The starting design is a 94-residue minibinder that rests its first and third helices, along with a long trailing loop, against the glycerol uptake operon antiterminator regulatory protein from Bacillales.

Target sequence: MNGQRILPAVRSMKDFDRLLKMNYEYGVFLDIHIGMLKSVYTYANEHGKKMFLHVDLIQGLKSDEYATEFLCQLVKPYGLISTKSSVITKAKQKGVVAIQRTFIIDSNAFERSVQLVEKTNPDYIEVLPGVVPKVISQLHERTGKEIIAGGLIENETEVEAAIAAGAVAVTTSNVELWRYFEPR

Starting binder: SEDEELLEKLKKLVIRVMEKLDRLKAEGRSDELEDVAEEYSRALRRRFPKFAGQFEDAIYDLKPFVVMLLDIPEDEPVYFDPNNKEYFDVDDDD

Here is the predicted structure of the unmutated complex.
């Protein structure tokens, strides 16, 4: 992620306006209304921001392979994030950066996630909750994939622990963490 | 500090809610997951109002977890072992 320790996750237009004024190159759109997609990507591109789009959370859009094709053709996001294997597989087919989101709350979920990633072959895995450093390390070791940590990370120490465990970035909507870790 | 302890209690409770949602799916109640998750999210915000300004953070937002659960076939086994504390100790002794 170009040395960014934070991958800012934007949930509102107010926070998007903040991100546009900051030194982050990469970010994530969460919880975006389908009618706003073209506008926010126009603004992001004008400000040199490469934005991932969380497909599962788009209001007004079903998270499936057909919606993914629509997004890749008409919105042209830098990358896509989804828990759904059909979205990840389609994004890879379209040559768009794909982040496989997975929740790993016990060892059974861990093994299921490894099998899922073997099938979908994402560019990154986002692991939630991101507050178990050994899961980050083990997931990278087992899959060979770059790991993004997210969820329940609320202070600087937790961000630093995830990075020390091998995460390439931490996703958060916490603007105080955006400020603390802002690149020069 | 008291704030750090309160936040840790909130995080433990979020994990317990995820376990309960997984259990509901295992009971064949997948059509209720979205409504129940929204109810839990609201309850977490009311119980821990000090962190309500962060309610857009993953702490209160259970929707992505429900999306994942709904993508798992109904005939697959429940992942959760409630006695598996390898990653999280979510006992209510706090």
């Amino acid at each position: 992620m170009n040395g960014q320790r934070i991958l800012p996750a934007v949930r509102s237009m107010k926070d998007f306006d903040r991100l546009l004024k900051m030194n982050y190159e990469y970010g994530v759109f969460l919880d975006i209304h389908i009618g706003m997609l073209k506008s926010v990507y126009t603004y992001a591109n004008e400000h040199g921001k490469k934005m991932f789009l969380h497909v599962d959370l788009i209001q007004g859009l079903k998270s499936d392979e057909y919606a993914t094709e629509f997004l890749c053709q008409l919105v042209k996001p830098y990358g896509l994030i989804s828990t759904k294997s059909s979205v990840i597989t389609k994004a890879k087919q379209k040559g768009v950066v794909a982040i496989q989101r997975t929740f790993i709350i016990d060892s059974n979920a861990f093994e299921r996630s490894v099998q899922l990633v073997e099938k979908t072959n994402p560019d990154y895995i986002e692991v939630l909750p991101g507050v178990v450093p050994k899961v980050i390390s083990q997931l990278h070791e087992r899959t060979g994939k770059e790991i993004i940590a997210g969820g329940l990370i609320e202070n600087e120490t937790e961000v630093e622990a995830a990075i020390a465990a091998g995460a390439v970035a931490v996703t958060t909507s916490n603007v105080e963490l955006w400020r603390y870790f802002e690149p020069r | 500090s008291e704030d750090e302890e309160l936040l840790e209690k909130l995080k433990k409770l979020v994990i317990r809610v995820m376990e309960k949602l997984d259990r509901l799916k295992a009971e064949g109640r997948s059509d209720e997951l979205e409504d129940v998750a929204e109810e839990y999210s609201r309850a977490l915000r009311r119980r821990f109002p000090k962190f309500a300004g962060q309610f857009e953070d993953a702490i209160y937002d259970l929707k992505p977890f429900v999306v994942m659960l709904l993508d798992i076939p109904e005939d697959e086994p429940v992942y959760f072992d409630p006695n598996n504390k390898e990653y999280f100790d979510v006992d209510d002794d706090d």

Helix 1 lies along target Ile105 and Leu152, helix 3 crosses target Leu57, Lys84 and Phe103, and the loop reaches target Lys134 and Val135. Every structure and binding effect here is a computational prediction, not a measurement.

## Variant 1: Pro64Ser

Binder Pro64 sits in helix 3, against target Leu57 and Phe103. Modeling suggests that, with Pro64Ser, the binder gains a great deal of affinity, and this variant becomes the current lead.

The pose shifts, and serine keeps the Phe103 contact while hydrogen bonding to target Arg101. Proline lacks the backbone NH that a helix uses for hydrogen bonding, so both its removal and the new polar contact may help.

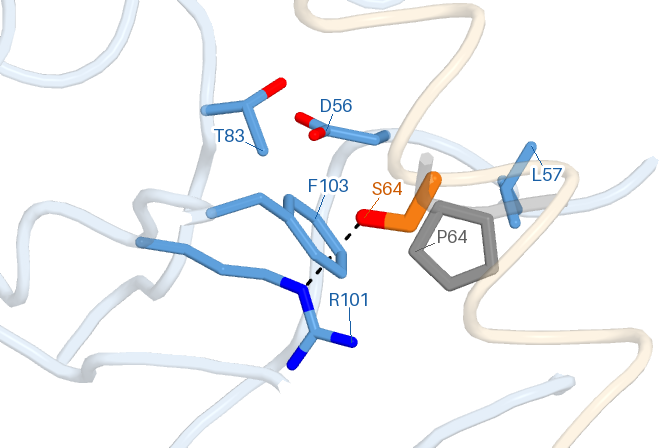
Pro64Ser near target Leu57, Arg101 and Phe103, with the old side chain gray, the new one orange and target residues blue. These views use one predicted model apiece and draw its polar contacts as dashes; only those that persist from model to model count as bonds in the text.

## Variant 2: Val14Ile/Tyr60Leu

Binder Val14, in helix 1, touches target Leu152. Binder Tyr60, in helix 3, meets target Leu30, Asp31 and Leu57 and hydrogen bonds to His54. With both mutations included, the binder is expected to track the current lead closely.

Isoleucine still touches Leu152, while leucine trades target Leu30 and His54 for Arg11, perhaps an even exchange. Neither is kept.

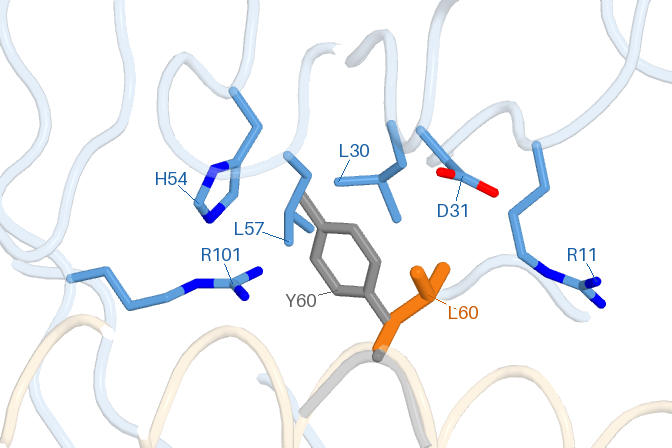
Tyr60Leu among target Arg11, Leu30, Asp31, His54 and Leu57.

## Variant 3: Tyr60Phe/Met68Gln

Binder Tyr60 loses its hydroxyl, and Met68, which lies against target Thr83, Thr102 and Phe103, turns polar. If these mutations were made, binding would probably be about the same, so the lead stands.

Phenylalanine preserves the ring's contacts. Glutamine leaves Thr102 but hydrogen bonds to the Phe103 backbone, which may offset the cost of burying an amide.

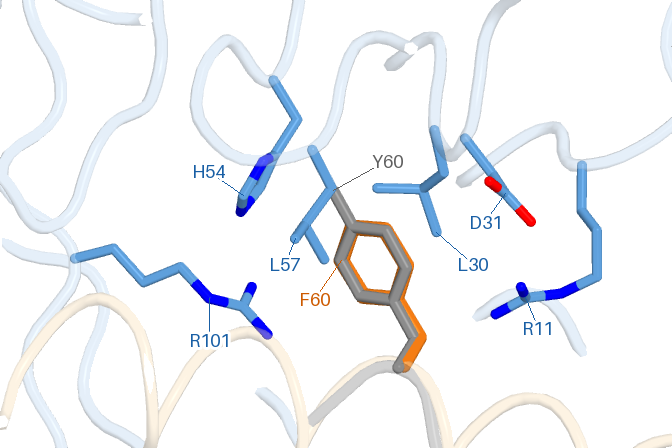
Tyr60Phe beside target Leu30, Asp31, His54 and Leu57.

## Variant 4: Asp71Glu/Pro77Ser

Binder Asp71, in helix 3, touches target Lys84 and hydrogen bonds to the Ser85 backbone, while the binder's loop residue Pro77 has no lasting contact. For binding, this pair is predicted to be neutral and is set aside.

Glutamate stays against Lys84 without the hydrogen bond, and serine finds no steady partner.

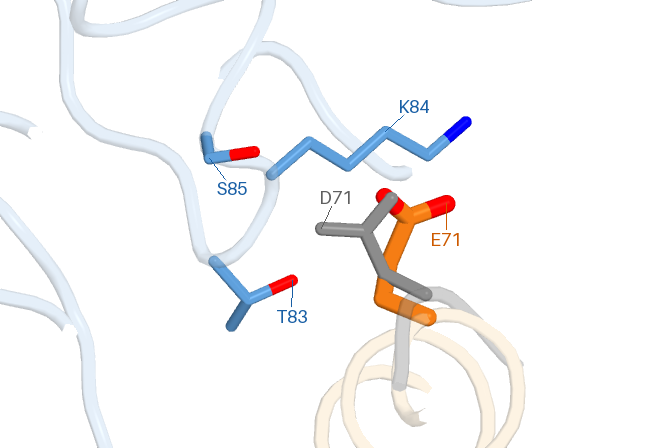
Asp71Glu next to target Thr83, Lys84 and Ser85.

## Variant 5: Ser64Asn

Binder Ser64 hydrogen bonds to target Arg101 and touches Phe103. The binder with Ser64Asn should, by prediction, bind about as avidly as the current lead, so serine stays.

Asparagine retains both contacts and adds hydrogen bonds to target His54 and Asp56. Extra bonds may bring little because polar groups must shed water to form them.

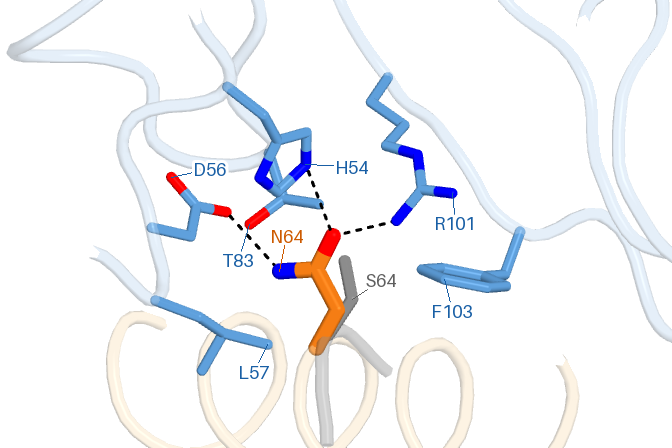
Ser64Asn with target His54, Asp56, Arg101 and Phe103.

## Variant 6: Lys11Arg

In helix 1, binder Lys11 rests on target Leu152, hydrogen bonds to its backbone and forms a salt bridge with target Glu158. Modeling suggests that Lys11Arg leaves affinity much as it is.

Arginine reproduces these interactions and also reaches target Val131, apparently just another way to do the same job. Lysine remains.

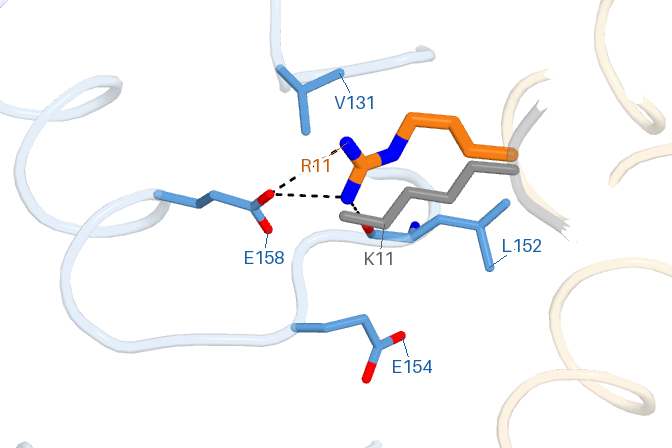
Lys11Arg near target Val131, Leu152 and Glu158.

## Variant 7: Met68Ile

Binder Met68 extends from helix 3 to target Thr83, Thr102 and Phe103. As long as Met68Ile is included, the binder is expected to underperform the current lead, which keeps methionine.

Isoleucine misses Thr102, and binder Asp71 loses its hydrogen bond to target Ser85. Since glutamine also misses Thr102, the likelier problem is shape: isoleucine branches next to the backbone, whereas methionine and glutamine are long and flexible.

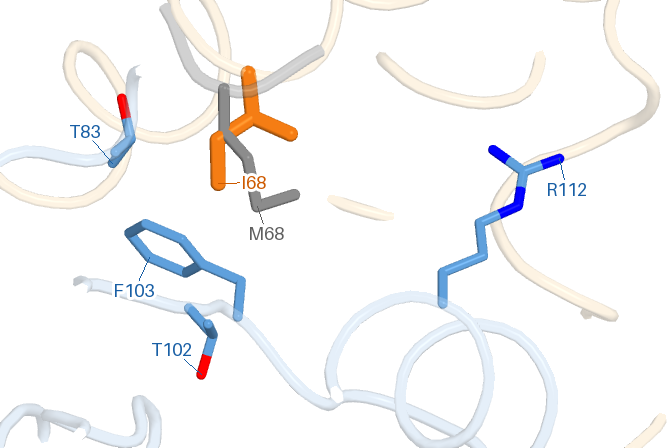
Met68Ile beside target Thr83, Thr102 and Phe103.

## Variant 8: Lys11Tyr/Phe65Val

This pair replaces binder Lys11, the partner of target Glu158, and binder Phe65, which meets target Phe103 from helix 3. If it were introduced, computed binding would probably be little changed.

Tyrosine keeps only the packing against target Leu152, and valine still reaches Phe103. The pose shifts, possibly compensating for the lost polar contacts. Neither mutation carries forward.

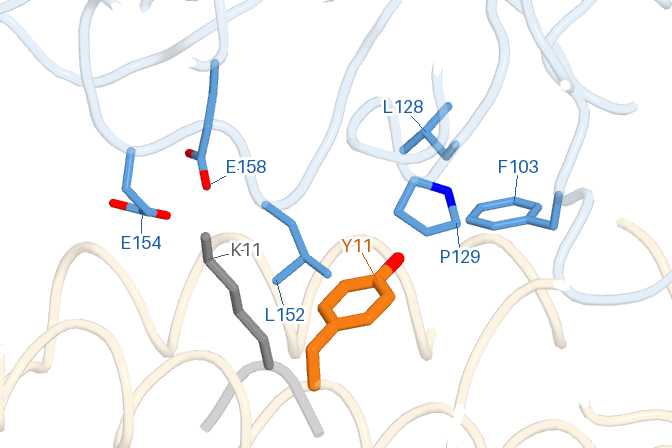
Lys11Tyr with target Leu152, Glu154 and Glu158.

## Variant 9: Lys11Asp/Met18Tyr

Here binder Lys11 reverses its charge, and Met18, lying on target Phe103, Ile105 and Pro129, becomes aromatic. The predicted effect on binding is neutral, leaving the lead unchanged.

Tyrosine covers the same three residues, while aspartate loses the salt bridge and sits near acidic target Glu154 and Glu158. The contacts do not explain why this is tolerated.

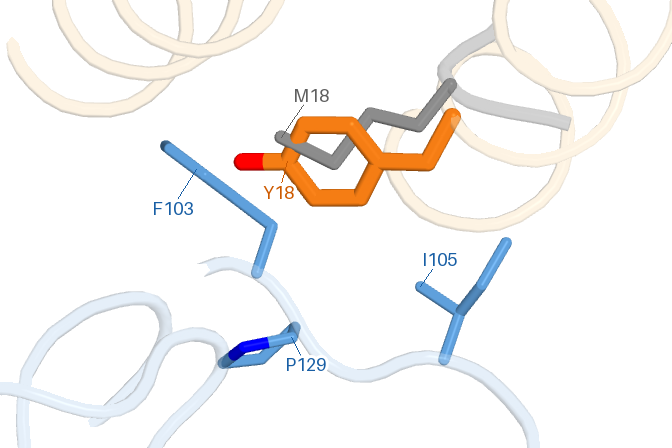
Met18Tyr against target Phe103, Ile105 and Pro129.

## Variant 10: Asp71Glu

Binder Asp71, which contacts target Lys84 and Ser85, now changes alone. This variant is expected to bind about as avidly as the current lead and is not kept.

Glutamate again touches Lys84 and gives up the Ser85 hydrogen bond, suggesting that this bond matters little.

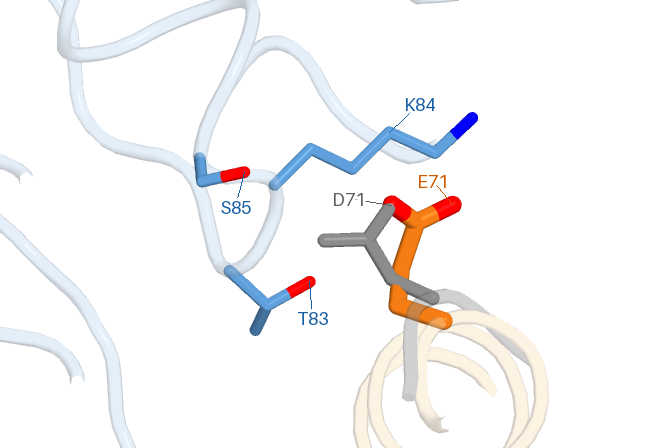
Asp71Glu alongside target Thr83, Lys84 and Ser85.

## Variant 11: Asp22Phe

Binder Asp22, in helix 1, touches target Ile105 and lies close to target Asp106. Modeling suggests that, with Asp22Phe, the binder gains affinity, making this the current lead.

Phenylalanine settles against target Ile105 and Ala109, and binder Glu76 gains a salt bridge to target Arg112. The benefit plausibly comes from covering a hydrophobic patch while removing repulsion between two acids.

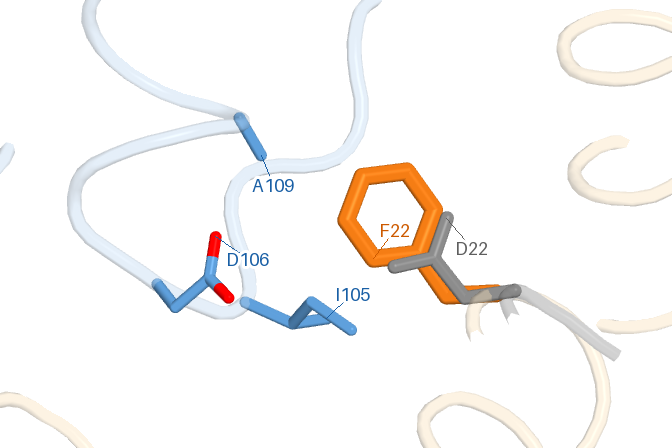
Asp22Phe near target Ile105, Asp106 and Ala109.

## Variant 12: Tyr87Thr

From the loop, binder Tyr87 contacts target Ile104, Asp106, Ser107, Val132, Lys134 and Val135. With Tyr87Thr included, the binder is predicted to underperform the current lead, so tyrosine stays.

Threonine picks up target Ile105 and a hydrogen bond to the Ser107 backbone but loses Ile104, Val132 and Lys134. It seems too small to span both stretches of the target as fully as the ring does.

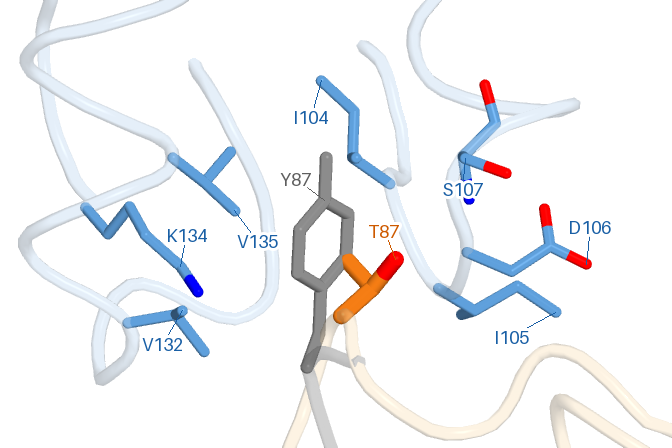
Tyr87Thr among target Ile104, Ser107, Val132, Lys134 and Val135.

## Variant 13: Tyr60Phe

Binder Tyr60, hydrogen bonded to target His54, is now mutated by itself. If Tyr60Phe were made, modeled binding would probably be unaffected, and the lead holds.

Phenylalanine still meets target Leu30, Asp31, His54 and Leu57, so the hydroxyl appears dispensable.

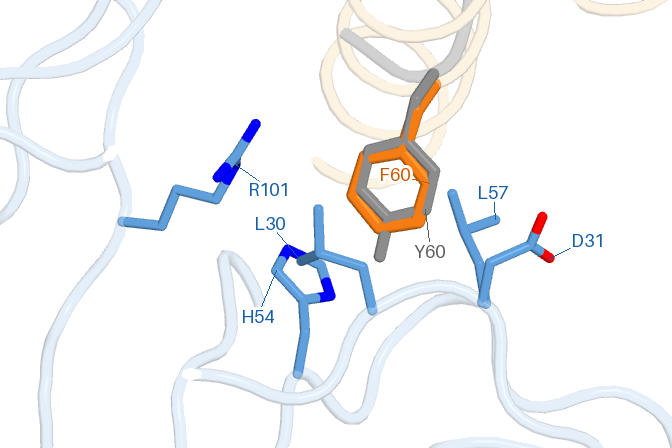
Tyr60Phe with target Leu30, Asp31, His54 and Leu57.

## Variant 14: Glu19Asn/Glu76His

Binder Glu19, in helix 1, only grazes target Ile105, while binder Glu76 pairs with target Arg112 from the loop. For binding, these mutations are computed to be neutral, and neither is adopted.

Asparagine remains marginal, and histidine merely brushes Arg112. A salt bridge from a loop may be worth little when water competes for both charges.

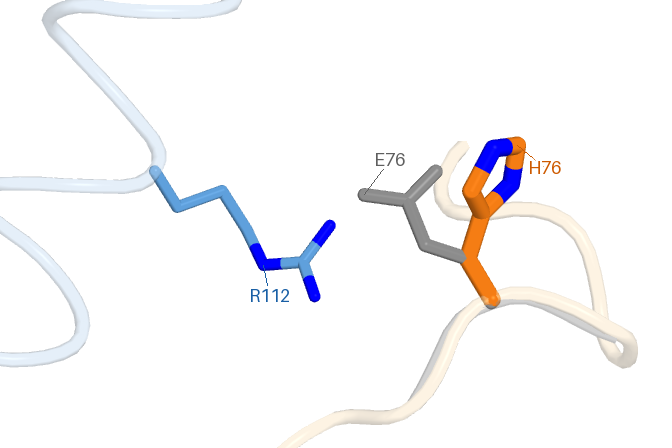
Glu76His beside target Arg112.

## Variant 15: Gln54Ser

Binder Gln54, in helix 3, leans on target Glu154. The binder with Gln54Ser should, in the model, bind about as avidly as the current lead.

Serine replaces the packing with a hydrogen bond to Glu154, apparently a fair trade. Glutamine stays.

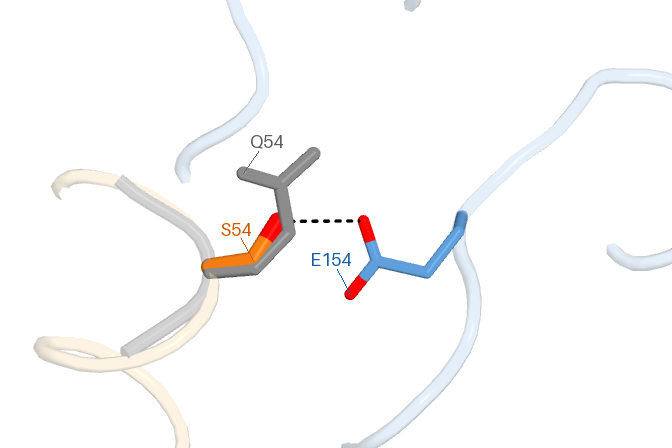
Gln54Ser next to target Glu154.

## Variant 16: Phe65Leu/Asp71Glu

Binder Phe65 rests on target Phe103, and binder Asp71 contacts target Lys84 and Ser85. Modeling suggests that, with both mutations, the binder gains affinity, and this variant becomes the current lead.

Leucine keeps the Phe103 contact, glutamate now forms a salt bridge with Lys84, and binder Phe22 also reaches Phe103. The smaller leucine may let its neighbors settle closer. However, it is never tested alone, and Asp71Glu is neutral on an earlier lead, so neither can take sole credit.

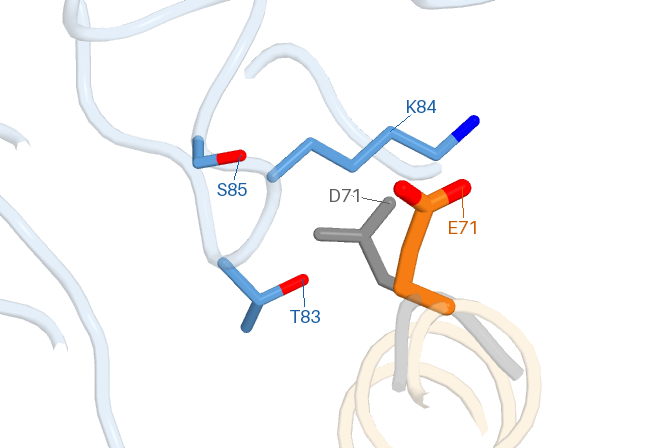
Asp71Glu with target Thr83, Lys84 and Ser85.

## What the target wants

The best design overall carries Asp22Phe/Pro64Ser/Phe65Leu/Asp71Glu. It is predicted to bind far better than the start, with a confidently modeled interface.

Final binder: SEDEELLEKLKKLVIRVMEKLFRLKAEGRSDELEDVAEEYSRALRRRFPKFAGQFEDAIYDLKSLVVMLLEIPEDEPVYFDPNNKEYFDVDDDD

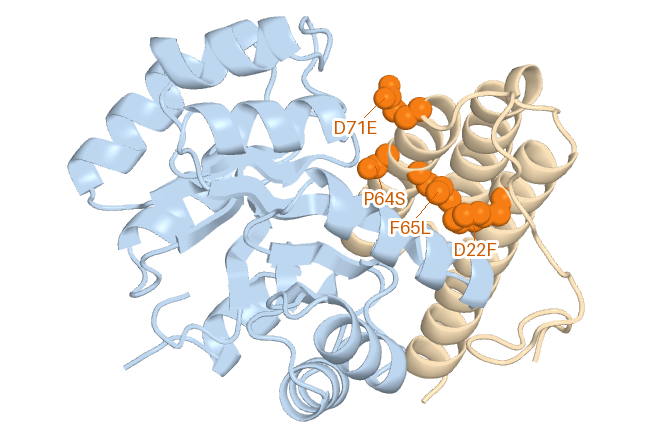
The whole final complex, with the target pale blue, the binder pale orange and side chains that differ from the start as orange spheres.

The predictions favor hydrophobic cover over target Phe103 and Ile105, supplied by binder Met18, Phe22, Leu65 and Met68, and a large ring at binder position 87 reaching target Val132 and Val135. At binder position 64, they favor a compact polar residue, serine or asparagine, that can hydrogen bond to target Arg101. Binder Leu65 and Glu71 are favored as a pair, with the acid facing target Lys84.

Binder positions 11, 54 and 60 touch the target but tolerate the substitutions tried, and extra hydrogen bonds do not reliably improve predicted binding. The choices to avoid in the binder are proline at 64, aspartate at 22 beside the target's Asp106, branched isoleucine at 68 and a small residue such as threonine at 87.